Student: The target is a nitroreductase from Mesonia: MERTIKERRSIFPNQFTGEVIPDAKITELLELAHWAPSHRKTFPWRFHVIGGEAKIAFAEFMADTYKNTTPKFSEFKYHKLKEKVLNSSHIVIINMQPDPEKRVPEWEELAATAMAVQNLWLGATAKGLGGYWSSPSLIDKIPDYLRVADSERCLGLFYLGVPGEAELLRRERPELMNYVKWL

The starting minibinder is: QKGTKLTPENRERYERVLERKRDRIRELLEQFAAAHGRTLKAHDFTDDDVDDIFYEVLKQEGISLEAEGVSYIEFSRFAWRFLTRFLASQ

Predicted structure:
């Protein structure tokens, strides 16, 4: 447990081998996410999984949405967006459905969804997989692509794949006691 | 996925260009790190950050990834490896 928590990190799509993760393993990771706590058991997370041939249409959507919304178009970024999707085994779209009865504040449901994603990420790390939670501004267009209810919000994309042998940048943490006060 | 891997010739040529431009790369990386309140030793780059910097340097030296048929993910892998070695040498 402790080692996995310390080893988990962002693994970007350029670090993926391009190997395909079996769908059964994706389901196992989503099960771990589903065990996250939520105040009053609202279960606010809504995961949409893109894999296989569905990645082709999604890659086109992402690149075209960038092209149609960016103030400064870059041919490099347009093609890179498509290749990032295609080099990932799966894209897990991270959505949140606020409680219709507003039994809890929305920030608590955002927090619960983030805990679900962390469980997924830890599970991925423990299985020798890797991923990256991305939240570019264009995620605001993803609910329309998915044709979900107006109340369902997109919090980003989780690019999921098999890490290669690439060297990783060193990580440093600020001193913990800067963020802790004993009372 | 589309595009091709870097040929050994192109990889060596890109590496020679980037090595010749080490001072410019350091300047761009330092500017980016400083804009985020960090130094090169403590910076946590994303693949997008690295790609933009290294693509711009190669482009200014007359290299066109498009004309050479290099996939953008293959370029991103190359740029990331160069960055890793560059930071280790600092």
């Amino acid at each position: 447990m402790e080692r996995t928590i310390k080893e988990r990190r962002s693994i970007f799509p350029n670090q993926f081998t391009g190997e395909v993760i079996p769908d059964a393993k994706i389901t196992e990771l989503l099960e771990l996410a589903h065990w996250a706590p939520s105040h009053r058991k609202t279960f606010p997370w809504r995961f949409h999984v893109i894999g296989g041939e569905a990645k082709i249409a999604f890659a086109e959507f992402m690149a075209d949405t960038y092209k149609n919304t960016t103030p400064k178009f870059s041919e490099f970024k347009y093609h890179k967006l498509k290749e990032k999707v295609l080099n990932s085994s799966h894209i897990v779209i991270i959505n949140m459905q606020p409680d219709p009865e507003k039994r809890v504040p929305e920030w608590e449901e955002l927090a619960a969804t983030a805990m679900a994603v962390q469980n997924l990420w830890l599970g991925a790390t423990a299985k020798g997989l890797g991923g990256y939670w991305s939240s570019p501004s264009l995620i605001d267009k993803i609910p329309d692509y998915l044709r979900v209810a107006d109340s369902e919000r997109c919090l980003g994309l989780f690019y999921l794949g098999v890490p290669g042998e690439a060297e990783l940048l060193r990580r440093e943490r600020p001193e913990l006691m800067n963020y802790v006060k004993w009372l | 996925q589309k595009g091709t891997k870097l040929t050994p010739e192109n990889r060596e040529r890109y590496e020679r260009v980037l090595e010749r431009k080490r001072d410019r790369i350091r300047e761009l990386l330092e500017q980016f790190a400083a804009a985020h309140g960090r130094t090169l030793k403590a910076h946590d780059f994303t693949d997008d950050d690295v790609d933009d910097i290294f693509y711009e340097v190669l482009k200014q030296e007359g290299i066109s990834l498009e004309a050479e048929g290099v996939s953008y993910i293959e370029f991103s892998r190359f740029a990331w490896r160069f960055l890793t070695r560059f930071l280790a040498s600092q």

Tutor: Every structure and binding effect here is inferred by computation rather than measured.

Student: Is the starting design predicted to be a worse binder after Leu65→Val/Tyr72→Ser/Ile73→Ala?

Tutor: Yes, far worse, so it remains our working design. Its Leu65 and Tyr72 rest against target Phe76, while its Tyr72 and Ile73 make backbone hydrogen bonds to target Glu83. The variant cannot be placed reliably, so its contacts are unknown. Shrinking these side chains together probably removes too much packing surface.

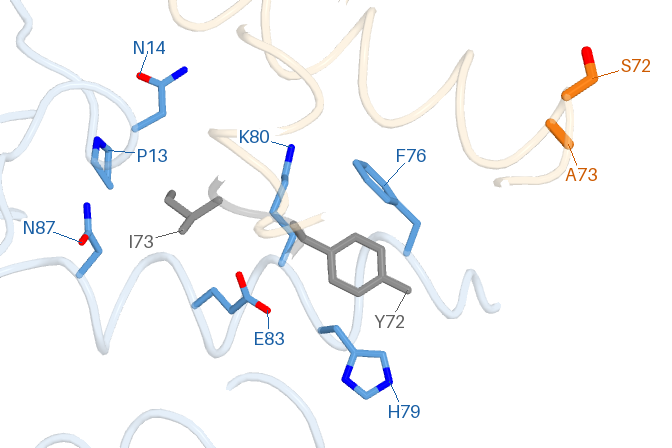
Tyr72→Ser/Ile73→Ala is overlaid on the earlier pose, with old side chains gray, new ones orange, and target residues including Phe76 and Glu83 blue. Throughout, dashed lines are the polar contacts of just the one model drawn; a bond that most other predictions lack is treated as absent in the text.

Student: Does Lys2→Arg/His43→Pro/Asp44→Glu improve complementarity with the target?

Tutor: Yes, predicted binding improves greatly, and this becomes the working design. Binder positions 2 and 44 have no lasting contact before or after. Pro43 grazes target Leu169 and Arg170, where histidine had no stable contact, and binder Asp47 gains packing against target Asn14. Proline may stiffen its loop, but these small changes hardly explain so large a gain.

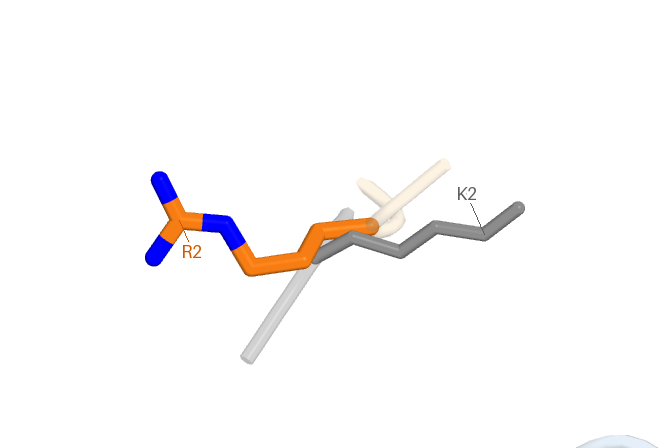
Lys2→Arg is shown, with no target residue near enough to draw.

Student: Does the Arg38→Met/Lys41→Tyr variant bind less or more avidly than the working design?

Tutor: More avidly, by prediction, and both mutations carry forward. Binder position 38 stays out of contact. Lys41 only brushes target Glu172, whereas Tyr41 lies against target Arg170 and Glu172 and makes a backbone hydrogen bond to that arginine. Binder Ala42 also gains contact with target Arg171. The broad ring plausibly helps the two loops settle together.

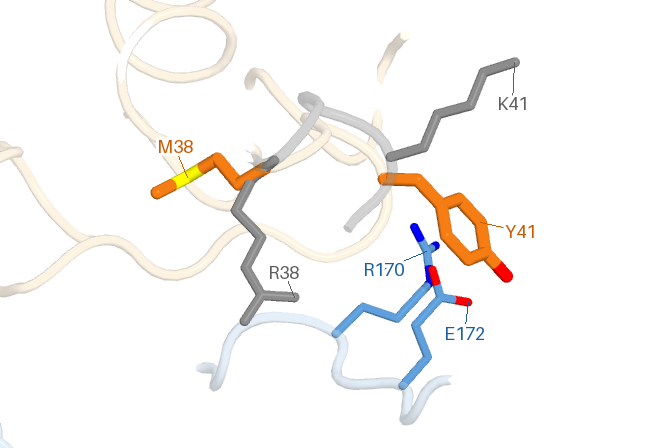
Lys41→Tyr/Arg38→Met appears with target Arg170 and Glu172.

Student: Does Thr39→Asp/Ala42→Asp/Glu66→Asp weaken binding?

Tutor: Yes, it is predicted to. Binder Ala42 fits against target Arg170, Arg171 and Glu172; Asp42 keeps only Glu172, adding a hydrogen bond to its backbone. An acid beside that glutamate may be unfavorable. Binder position 39 remains out of contact, and position 66 keeps its partners.

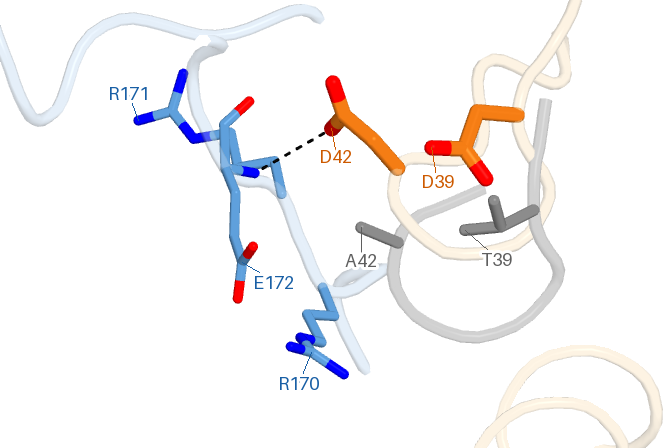
Ala42→Asp/Thr39→Asp appears with target Arg170, Arg171 and Glu172.

Student: Is the working design a worse binder after Asp47→Gln/Leu87→Val?

Tutor: Yes, it is expected to bind worse. Gln47 retains packing against target Phe12 and Asn14 and adds a hydrogen bond to the latter's backbone. Position 87 trades a faint touch on target Leu169 for a backbone hydrogen bond to target Arg170. However, binder Phe45 leaves target Leu169, and binder Tyr72 leaves target Lys80 and Lys84, perhaps outweighing the new bonds.

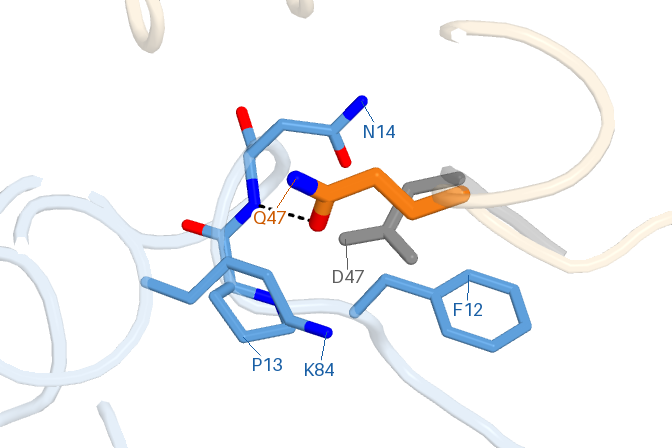
Asp47→Gln appears with target Phe12, Pro13, Asn14 and Lys84.

Student: Does Ala42→Asp/Glu66→Asp improve the fit at the interface?

Tutor: No, computed binding worsens, even with binder Thr39 intact. Asp42 again gives up target Arg170 and Arg171, and neighboring binder Tyr41 loses its packing. Asp66 still contacts target Glu75 and Phe76, making position 42 the likelier cause, though neither mutation is isolated.

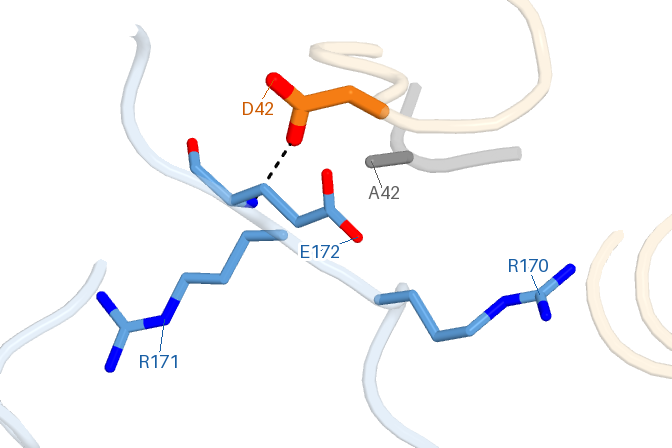
Ala42→Asp is drawn with target Arg170, Arg171 and Glu172.

Student: Does Thr39→Asp/Ala42→Asp/Asp49→Ser make binding less or more avid?

Tutor: Far less avid, in the prediction. Asp42 loses all of alanine's stable contacts, Asp39 finds none, and Ser49 merely skims target Lys80. Binder Tyr41 and Phe45 also lose their packing, suggesting that this loop peels away.

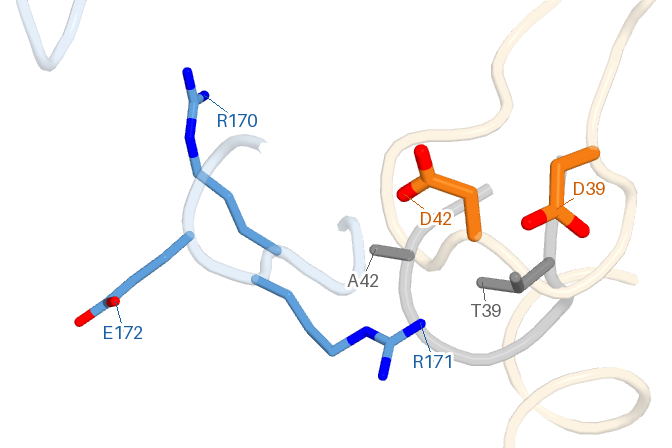
Ala42→Asp/Thr39→Asp is shown with target Arg170, Arg171 and Glu172.

Student: Does Phe45→Ser/Asp47→Gly/Glu66→Asp weaken binding?

Tutor: Yes, modelled binding is weaker. Ser45 loses the ring's contact with target Leu169. Gly47 lets go of target Asn14 and scarcely reaches Phe12, while Asp66 loses the hydrogen bond to target Phe76. All three side chains shrink, and the cost may be shared.

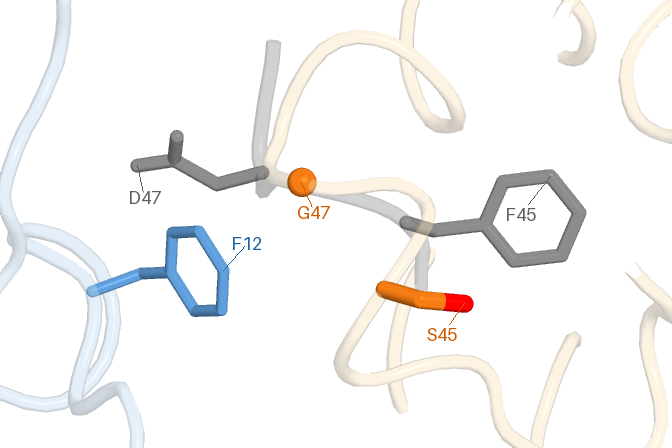
Asp47→Gly/Phe45→Ser appears with target Phe12, the old binder overlaid on the new pose.

Student: Is the binder worse than the working design after Phe45→Ser/Tyr55→His/Thr84→Val?

Tutor: Yes, it is predicted to bind far worse. His55 still meets target Phe76, and Val84 keeps target Glu167 while adding Leu169. But Ser45 again loses that leucine, and binder Tyr41 and Ala42 lose packing. Phenylalanine may brace the binder loop, although the smaller, more polar histidine could also contribute.

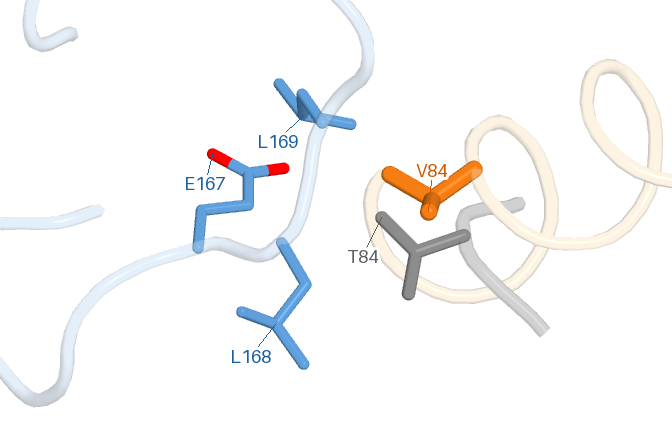
Thr84→Val appears with target Glu167, Leu168 and Leu169.

Student: Does Ala42→Asp/Thr46→Met/Trp80→Gln improve complementarity?

Tutor: No, predicted binding worsens sharply, and the binder shifts position. Its Trp80 spans target Phe12, Gln15 and Leu169 and hydrogen-bonds to the backbone of target Glu167; Gln80 offers only a hydrogen bond to target Asn14. Position 46 moves from target Phe12 to Leu169, and Asp42 disengages. Losing the large ring probably hurts, but its share cannot be separated.

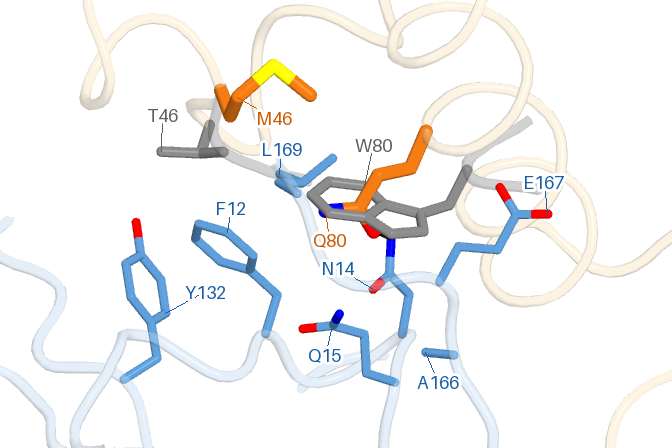
Trp80→Gln/Thr46→Met appears with target residues including Phe12, Asn14, Gln15, Glu167 and Leu169.

Student: Would the Ala42→Glu/Asp47→Leu/Leu83→Val variant bind less or more avidly?

Tutor: Much less avidly, as modelled. Position 42 loses target Arg170 through Glu172, position 47 loses target Phe12 and Asn14, and binder position 83 loses its light touch on target Leu169. New polar contacts with target Lys80 apparently cannot compensate.

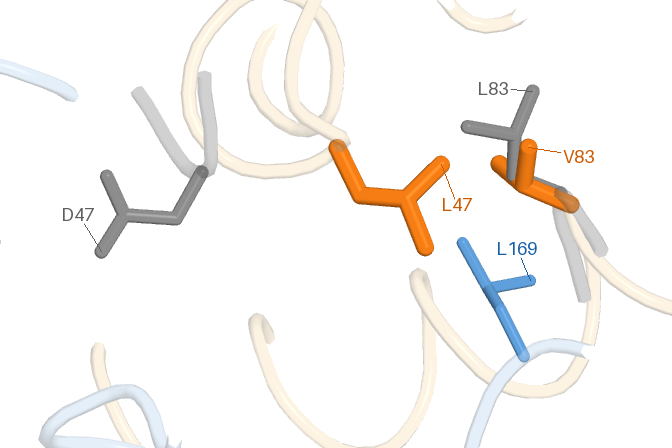
Asp47→Leu/Leu83→Val appears with target Leu169, the old binder superimposed on the new pose.

Student: Does Arg2→Tyr/Asp51→Gln/Ile73→Met weaken binding?

Tutor: No, predicted binding is about the same, and the working design stays. Where Arg2 grazes target Leu86, Tyr2 engages target His79 and Glu83. Gln51 adds a hydrogen bond to target Lys80, and Met73 adds packing against target Asn14. Losses may offset these gains, including binder Asp48's salt bridge to target Lys80 and binder Phe75's contact with target Phe76.

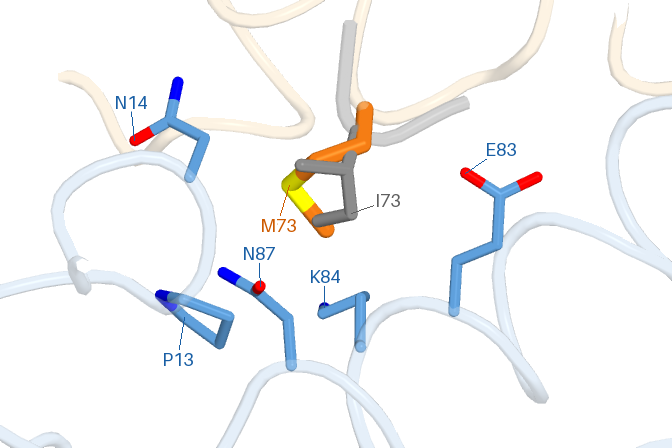
Ile73→Met appears with target residues including Asn14, Glu83 and Asn87.

Student: Does Ala42→Asp/Ala88→Glu make a worse binder than the working design?

Tutor: Yes, its computed binding is worse. Asp42 once more retains only target Glu172, and binder Tyr41 loses its packing. Position 88, previously out of contact, just reaches target Arg170. The recurring pattern suggests that an acid fits poorly at position 42.

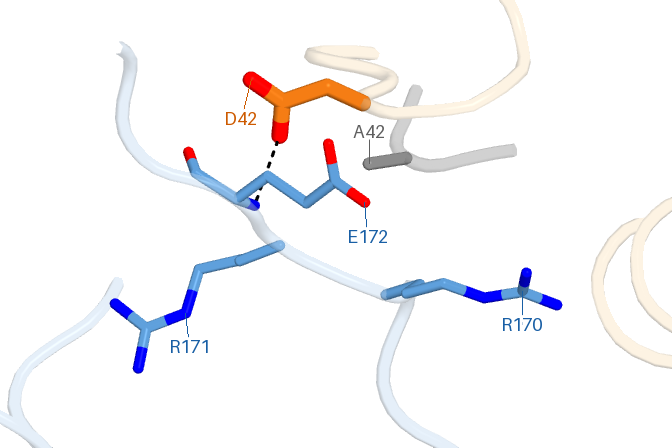
Ala42→Asp is shown beside target Arg170, Arg171 and Glu172.

Student: Does Asn10→Gln/Asp49→Ser improve the match to the target?

Tutor: No, binding is expected to worsen. Neither position holds a stable target contact before or after. Binder Ala42 loses target Arg171 and binder Pro43 loses target Leu169, while contacts with target Lys84 grow. The effect seems indirect, and the contacts leave its cause unclear.

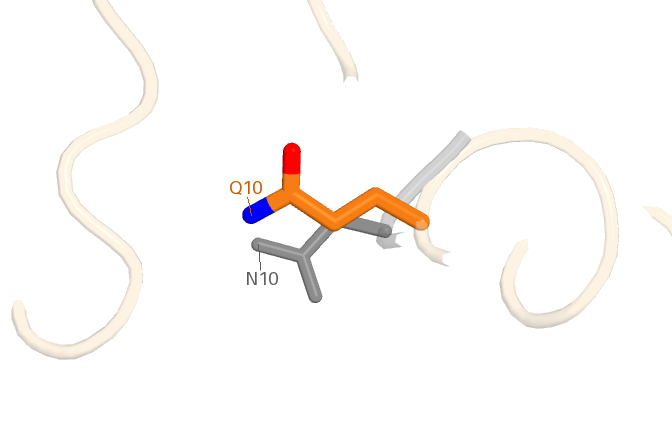
Asn10→Gln is shown, with no target residue close enough to include.

Student: Does the Phe45→Tyr/Ser76→Asn variant bind less or more avidly?

Tutor: Far less avidly, by prediction. Tyr45 still meets target Leu169. Binder Asn76 keeps serine's packing and side-chain hydrogen bond with target Asn14 but loses the backbone bond. Binder residues 41 to 43 also lose some packing. Either site may have little room for extra bulk.

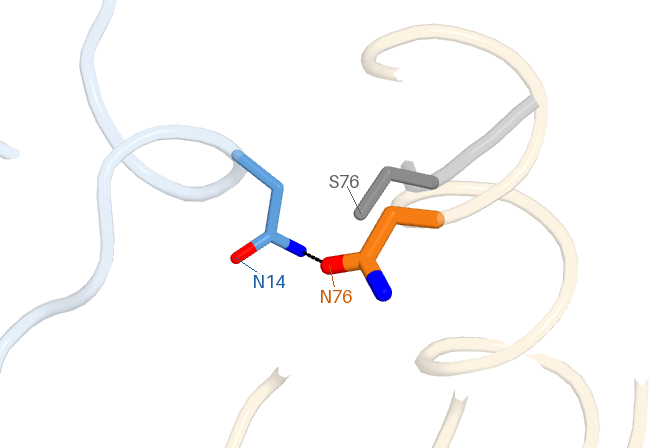
Ser76→Asn appears with target Asn14.

Student: Which design comes out best overall?

Tutor: The one carrying Lys2→Arg/Arg38→Met/Lys41→Tyr/His43→Pro/Asp44→Glu. It is predicted to bind far better than the start, with a confidently modelled interface: QRGTKLTPENRERYERVLERKRDRIRELLEQFAAAHGMTLYAPEFTDDDVDDIFYEVLKQEGISLEAEGVSYIEFSRFAWRFLTRFLASQ

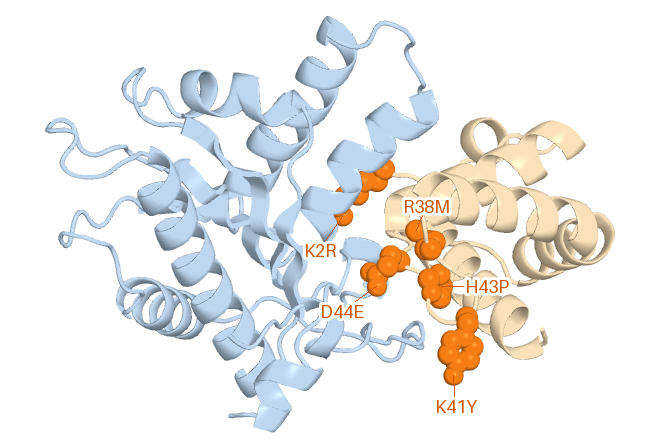
The final complex shows the target in pale blue and the binder in pale orange, with side chains that differ from the start as orange spheres.

Student: What does this target want from a binder?

Tutor: The predictions favor a binder loop lying along target Leu169 through Glu172, with aromatic Tyr41, small Ala42, rigid Pro43 and hydrophobic Phe45. They favor a large aromatic, binder Trp80, bridging target Phe12 and Leu169, and compact polar residues, binder Asp47 and Ser76, beside target Asn14.

In the best model, binder Tyr55, Leu65, Tyr72 and Phe75 surround target Phe76 with nonpolar surface. Acidic binder Asp48 and Asp52 pair with target Lys80, the former also reaching target Lys84.

The predictions argue against acids at binder position 42, against shrinking the large packing residues, and against trading loop packing for extra polar bonds. Because the mutations come in groups, each single-position preference remains an inference.